The target was a DDE-type integrase/transposase/recombinase from Bacteroidota.

Target sequence: MDIERPDSVWVSDITYVGTRTNPSYLALVTDAYSKKIVGYNVSTSLSVDGSLKALKMALNNRKQRQYPLIHHSDRGLQYCSNDYQKLLNDNDITPSRTPTKIQ

Starting nanobody, numbered sequentially along the chain: QVQLQESGGGLVQAGGSLRLSCAASGSTYNILIMGWYRQAPGKQRELVAHSNIEGNTQYADSVKGRFTISRDNAKNTVYLQMNSLKPEDTAVYYCNAFQRINRNYAEDYWGQGTQVTVSS

Predicted complex (target, then binder):
Amino acid sequence: MDIERPDSVWVSDITYVGTRTNPSYLALVTDAYSKKIVGYNVSTSLSVDGSLKALKMALNNRKQRQYPLIHHSDRGLQYCSNDYQKLLNDNDITPSRTPTKIQ
Amino acid sequence: QVQLQESGGGLVQAGGSLRLSCAASGSTYNILIMGWYRQAPGKQRELVAHSNIEGNTQYADSVKGRFTISRDNAKNTVYLQMNSLKPEDTAVYYCNAFQRINRNYAEDYWGQGTQVTVSS
Repeated sequence: MDIERPDSVWVSDITYVGTRTNPSYLALVTDAYSKKIVGYNVSTSLSVDGSLKALKMALNNRKQRQYPLIHHSDRGLQYCSNDYQKLLNDNDITPSRTPTKIQ
Repeated sequence: QVQLQESGGGLVQAGGSLRLSCAASGSTYNILIMGWYRQAPGKQRELVAHSNIEGNTQYADSVKGRFTISRDNAKNTVYLQMNSLKPEDTAVYYCNAFQRINRNYAEDYWGQGTQVTVSS
């Protein structure tokens, strides 16, 4: 499927920052067409709250709601959580998730 | 490597204003987030504000409405406009940047810090 415009596919991931003894976690929501980060959060934990904050920022930045929006991620605990899925559903965003490992 | 150079700190009376600047130099590709943290004596370093390259921002609750972060991407420079300063804003303010190295990892960089002192 060709991605032809912004706000058609968002990709979420978590990027690790720093050291194992003093880590930070960067939750990102990236627009697959523009490659721009439309939502982010930096926290000291991997809790779902960080991923939720990043998604909420992306929702506040959403320019249009006329076209379908797919949210893609791995199957991390954050993205499979009830709170995260509810936020996607409440905003008419279709989740897409890959297996934890690539074949 | 990324080097961060802060400026704009100083002494100001309560109710006053200061503007901090931080310029990034070196290998500045993929600097996703720039911002400010602060640390008062005897306290842990805390977020003040940060901004991504797209202009999306986050603020600590204690500074919302008084501080404004802005970013000049052409100069790789971030600014913190601090208005209505209070004695509790007294701290060393550190510039911070997150550079994405690959999809799984980012490096953080820190400036040397600039002292902000707000007298009553």

All structures and binding changes described here were computed from modelled interfaces, and none was measured.

The first mutant changed Tyr105 to Arg in the binder's CDR3, replacing a ring that rested against target Tyr16. This substitution was predicted to reduce affinity relative to the starting design, which remained the baseline, the best design so far. The arginine could not be placed reliably, but a flexible, charged chain was probably a poor replacement for a contact between two aromatic residues.

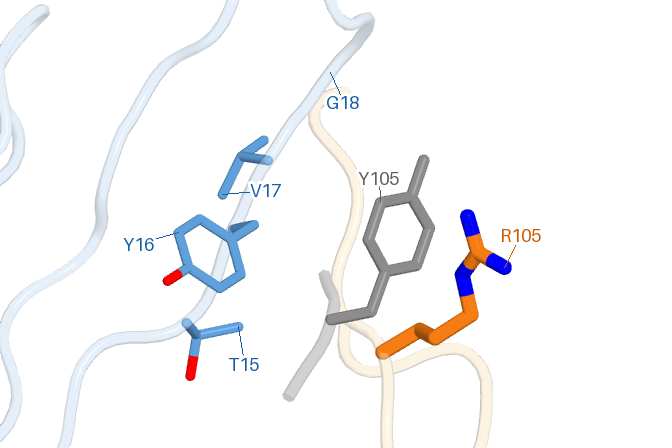
Binder Tyr105 to Arg, overlaid on the earlier pose, with the old side chain in gray, the new one in orange and target Thr15 through Gly18 in blue. Each close-up shows one of several predicted models, with close polar atoms joined by dashes; the description keeps to bonds found in a majority of the models.

Phe98 to Arg, also in CDR3, removed a ring that lay against target Val17 and Val42. The change was predicted to hurt binding. No dependable structure emerged, though the likely cost was that of bringing a charge against two valines, which offer nothing to compensate for its loss of water.

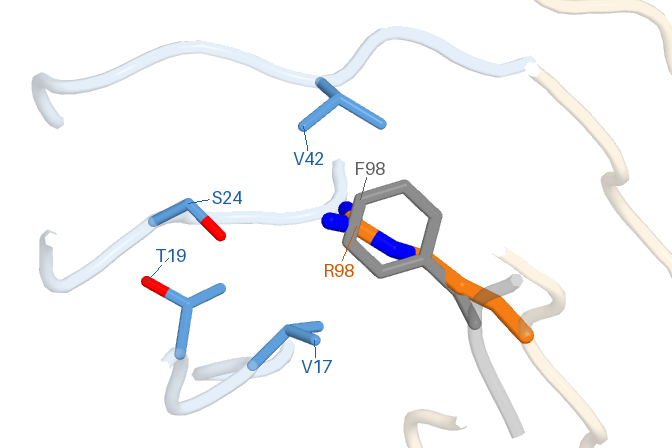
Binder Phe98 to Arg, with target Val17, Thr19, Ser24 and Val42.

Tyr105 to Leu put an aliphatic residue in place of the binder's ring beside target Tyr16. This mutant was expected to associate less readily than the baseline, and its pose was uncertain. Together with the arginine result, this suggested that hydrophobicity alone was insufficient and that the tyrosine's flat ring or hydroxyl mattered.

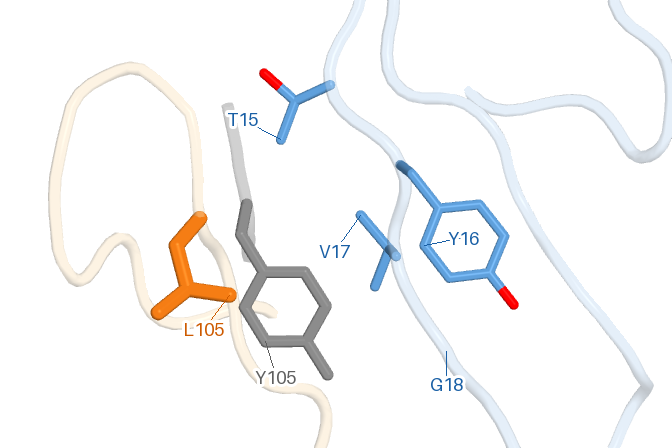
Binder Tyr105 to Leu, beside target Thr15, Tyr16, Val17 and Gly18.

Arg100 to Trp altered a CDR3 residue that formed a salt bridge with target Asp13 and a hydrogen bond with target Thr15. Computed affinity decreased relative to the baseline. The new contacts were unresolved, but tryptophan cannot supply a positive charge to the aspartate, and its bulk may also have been hard to accommodate.

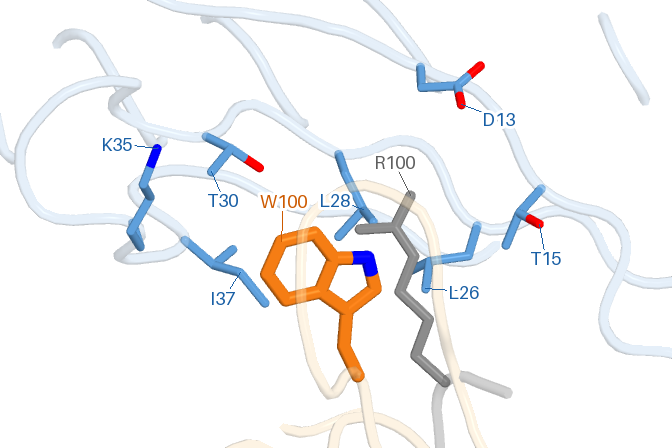
Binder Arg100 to Trp, among target residues including Asp13, Thr15, Leu28 and Ile37.

Arg100 to Asn exchanged the same partner of target Asp13 and Thr15 for a small, neutral amide. The prediction was that this mutant would bind worse, and it gave no trustworthy pose. Since both a large aromatic and a small polar residue fell short, the position probably depended on arginine's combination of charge and reach.

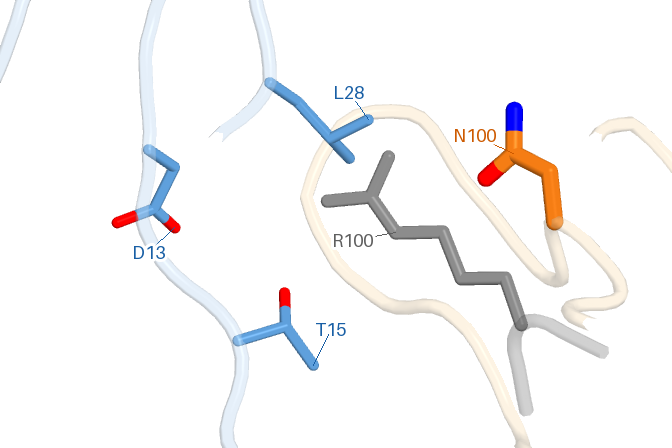
Binder Arg100 to Asn, with target Asp13, Thr15 and Leu28.

Arg103 to Lys changed a CDR3 residue whose backbone hydrogen-bonded to target Thr15. In the modelled complex the substitution was roughly affinity-neutral, and it was not retained. Lysine kept the bond, as might be expected of a contact made by the main chain. Binder Tyr105 lost its packing against target Tyr16, with no evident net cost.

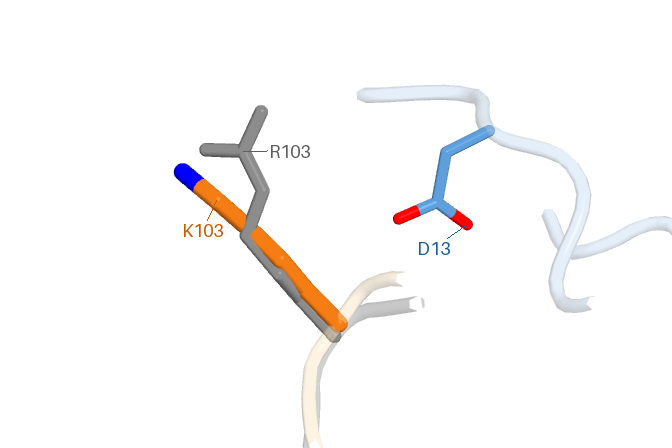
Binder Arg103 to Lys, shown with target Asp13.

In CDR1, Ile33 to Tyr replaced a side chain that nestled against target Leu26 and Tyr40. The substitution impaired predicted binding. No reliable arrangement was obtained, so it could only be inferred that the longer, rigid ring and its polar hydroxyl fitted poorly into a space suited to a compact hydrophobic group.

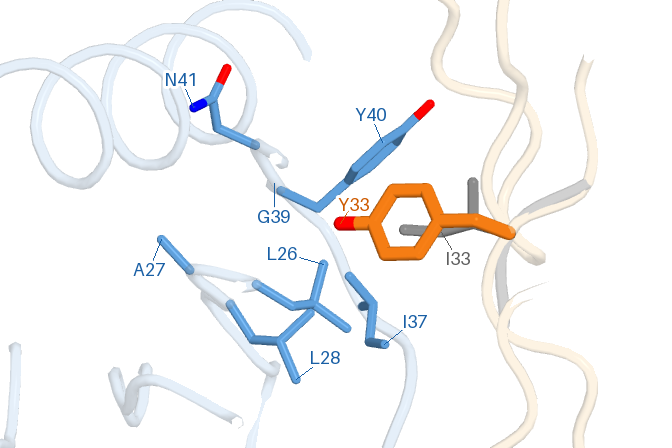
Binder Ile33 to Tyr, overlaid on the earlier pose near target Leu26, Leu28, Ile37 and Tyr40.

In CDR2, Glu54 to Met removed an acidic side chain that lay along target Lys36. The mutant was predicted to associate less readily than the baseline, and its contacts could not be assigned. Methionine is similar in length to glutamate but uncharged, which pointed to a useful electrostatic attraction to the lysine.

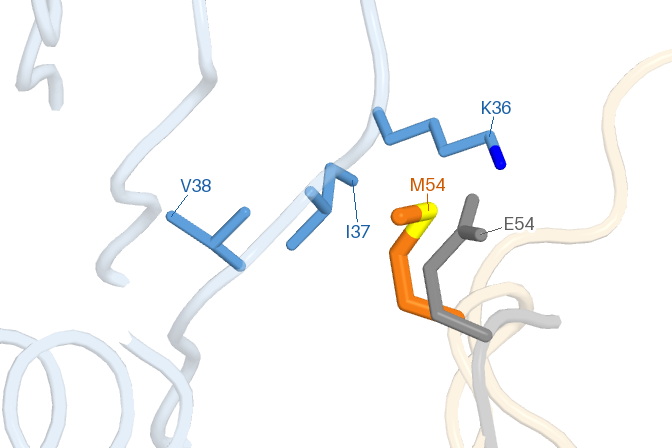
Binder Glu54 to Met, overlaid on the earlier pose beside target Lys36, Ile37 and Val38.

Ser51 to Asn affected a CDR2 residue that only grazed target Tyr40. Modelled affinity fell below that of the baseline, and the mutant's geometry remained uncertain. The serine's marginal contact with the target did not explain the loss.

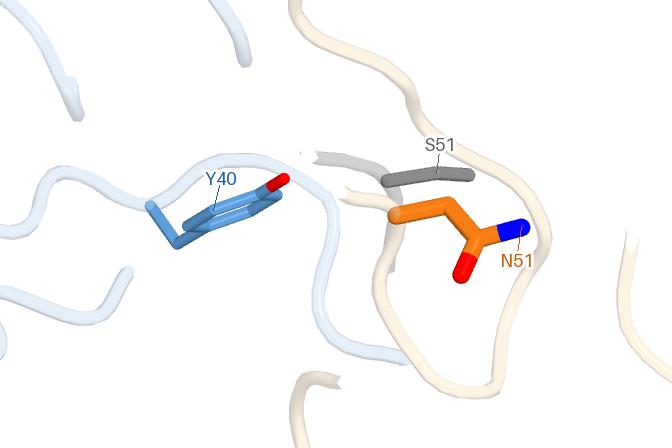
Binder Ser51 to Asn, shown with target Tyr40.

Asn52 to Ser shortened the next CDR2 residue, which hydrogen-bonded to the backbone of target Ile37 and leaned on target Tyr40. This mutant was predicted to bind better and became the baseline. Serine kept the contact with Tyr40 but not the hydrogen bond. Elsewhere, binder Glu54 gained packing against target Ile37, binder Gln58 met target Tyr40, and binder Tyr105 hydrogen-bonded to the backbone of target Gly18, while binder His50 lost its backbone bond to target Tyr40. The smaller residue may have let the surrounding loops settle more favorably.

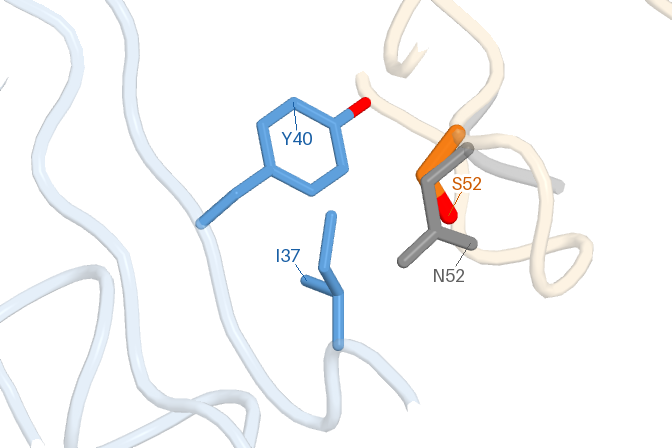
Binder Asn52 to Ser, with target Ile37 and Tyr40.

Ser52 to Ile then replaced the newly adopted serine, which sat against target Tyr40. The substitution was computed to reduce affinity, and the isoleucine could not be located with confidence. Its branched side chain plausibly took up room that the serine had freed.

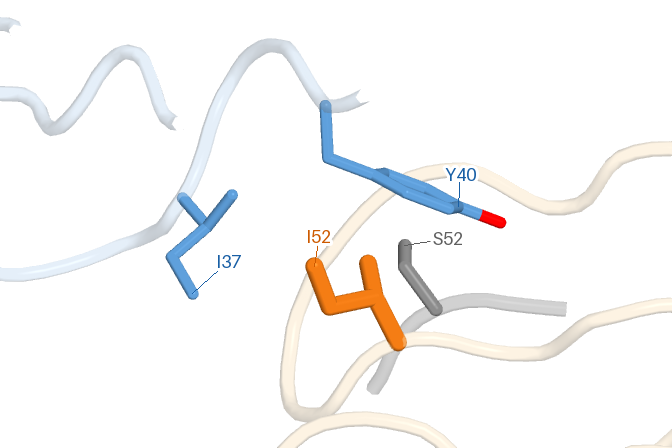
Binder Ser52 to Ile, with target Ile37 and Tyr40.

His50 to Ile removed a CDR2 ring that contacted target Tyr40 and Val42. The change was predicted to hurt binding severely. Although no credible pose was available, the size of the loss suggested that a branched hydrocarbon could not reproduce histidine's flat shape or hydrogen-bonding capacity next to the target tyrosine.

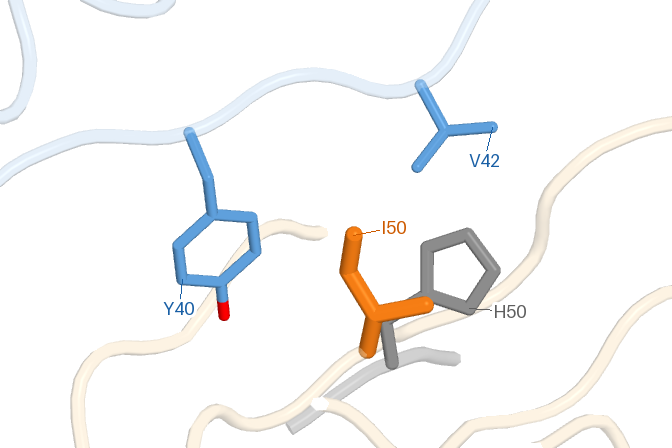
Binder His50 to Ile, with target Tyr40 and Val42.

Ser52 to Arg introduced a long, charged side chain where the binder's serine met target Tyr40. The mutant was expected to associate far less readily than the baseline, and its interface was unresolved. Serine had now outperformed asparagine, isoleucine and arginine, consistent with a cramped site in which a charge may have carried an additional penalty.

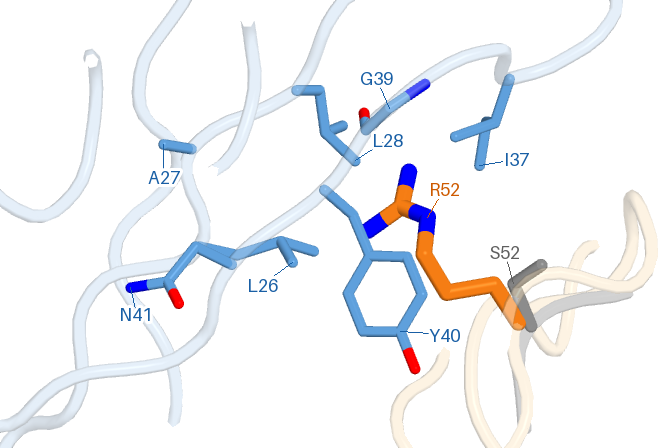
Binder Ser52 to Arg, overlaid on the earlier pose near target Leu26, Leu28, Ile37 and Tyr40.

Glu54 to Asp removed one methylene from the binder's acidic residue, which in this baseline touched target Lys36 and Ile37. Predicted affinity increased, and the substitution was carried forward alongside Ser52. Aspartate stayed against Lys36 and formed a hydrogen bond to the backbone of Ile37, although binder Asn56 lost its bond to target Asn61. Unlike methionine, aspartate preserved the negative charge, and its shorter reach apparently positioned the carboxylate better for the target's main chain.

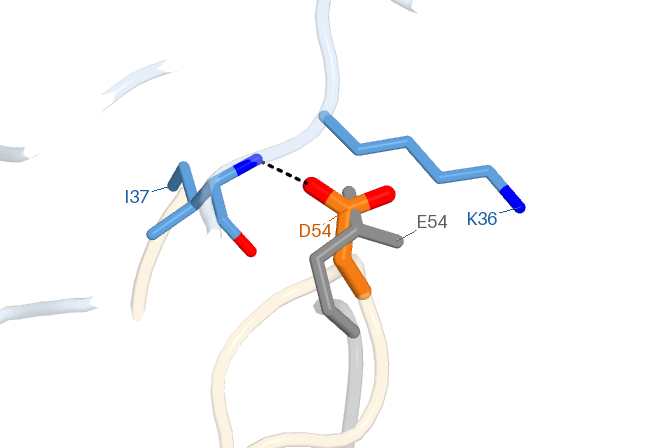
Binder Glu54 to Asp, with target Lys36 and Ile37.

Phe98 to Ile exchanged the binder's ring on target Val17 and Val42 for a smaller, branched side chain. This mutant was predicted to bind far better and became the baseline, retaining Ser52 and Asp54. Isoleucine still touched both valines. In CDR2, Ser52 and Asp54 gained packing against target Ile37, and His50 gained a hydrogen bond to target Tyr40 while losing contact with target Val42. A residue that stayed hydrophobic, as arginine had not, but occupied less space probably allowed a closer fit across the interface.

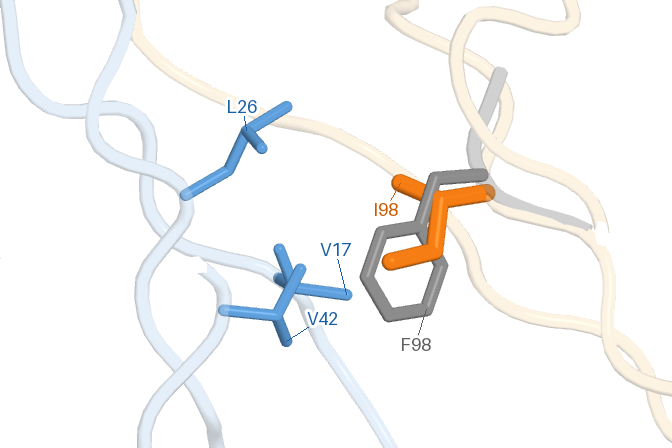
Binder Phe98 to Ile, with target Val17, Leu26 and Val42.

Asn104 to Arg changed a CDR3 residue joined to target Tyr16 by a hydrogen bond between their backbones. The substitution was modelled as essentially affinity-neutral and was not adopted. The bond persisted, while binder Gln58 lost a contact with target Met57. As at binder position 103, the side chain probably mattered little because the main chain made the contact.

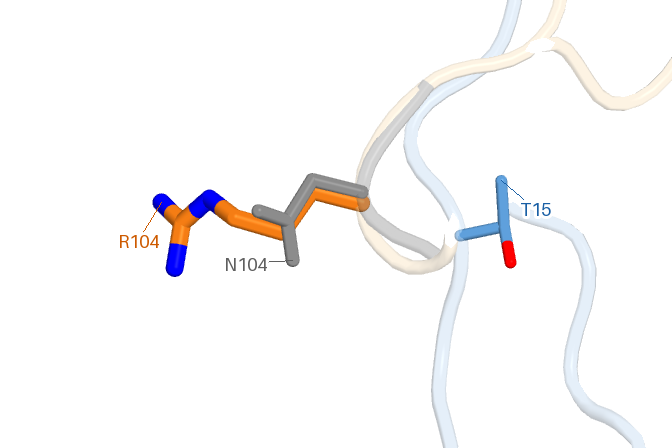
Binder Asn104 to Arg, shown with target Thr15.

Asp108 to Glu lengthened a CDR3 side chain that rested on target Val17. It made no appreciable difference to predicted binding, and the baseline stood. Glutamate touched the same valine, although binder Arg100 lost its hydrogen bond to target Thr15. With charge and local packing preserved, the extra methylene seemed to offer no advantage.

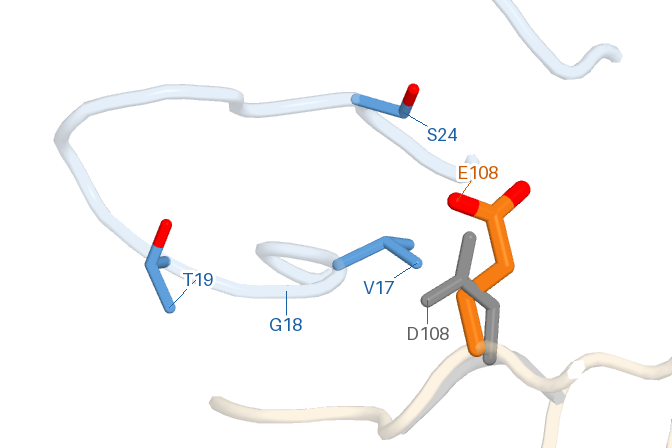
Binder Asp108 to Glu, with target Val17, Gly18, Thr19 and Ser24.

Ser51 to Met enlarged the CDR2 residue that lay at the very edge of contact with target Tyr40. The mutant was expected to associate about as readily as the baseline and was not kept. Methionine likewise only brushed the tyrosine. The contacts did not reveal why it was tolerated when asparagine, tested on an earlier baseline, was not.

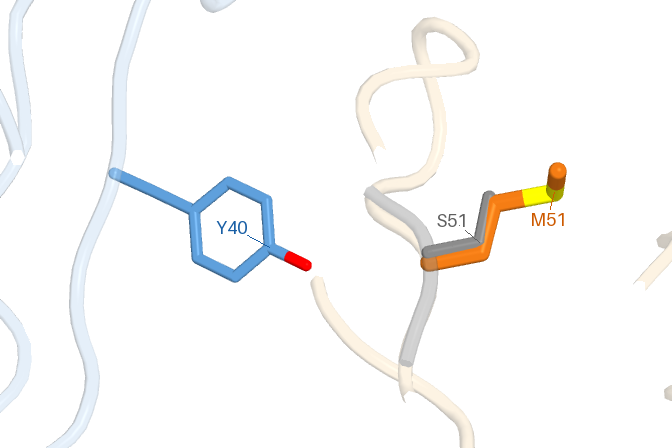
Binder Ser51 to Met, shown with target Tyr40.

The best design therefore combined Asn52 to Ser, Glu54 to Asp and Phe98 to Ile. It was predicted to bind far better than the starting nanobody, and its interface was modelled with confidence.

Final sequence: QVQLQESGGGLVQAGGSLRLSCAASGSTYNILIMGWYRQAPGKQRELVAHSSIDGNTQYADSVKGRFTISRDNAKNTVYLQMNSLKPEDTAVYYCNAIQRINRNYAEDYWGQGTQVTVSS

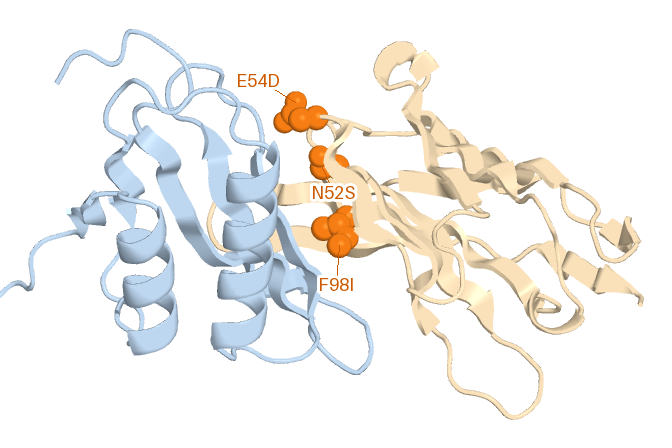
The whole final complex, with the target in pale blue, the binder in pale orange and the substituted binder side chains Ser52, Asp54 and Ile98 as orange spheres.

Taken together, the predictions favored a binder that engaged two stretches of the target. Along target Asp13 through Gly18, CDR3 made backbone hydrogen bonds from positions 103, 104 and 106, and the single substitutions tried at 103 and 104 were tolerated. Side chains mattered more at binder position 100, where a long, positive arginine paired with target Asp13, and at 105, where tyrosine lay against target Tyr16. Binder position 98 bridged the two stretches at target Val17 and Val42 and was best served by a compact, hydrophobic isoleucine.

Along target Lys36 through Val42, the predictions favored a binder with isoleucine at 33, histidine at 50, a small serine at 52 and a short, acidic aspartate at 54. They disfavored arginine at 52 or 98, added bulk at 33 or 52, asparagine at 51, loss of charge at 54 or 100, and loss of the ring at 50 or 105. All three predicted gains came from making a side chain smaller while preserving its polar, acidic or hydrophobic character.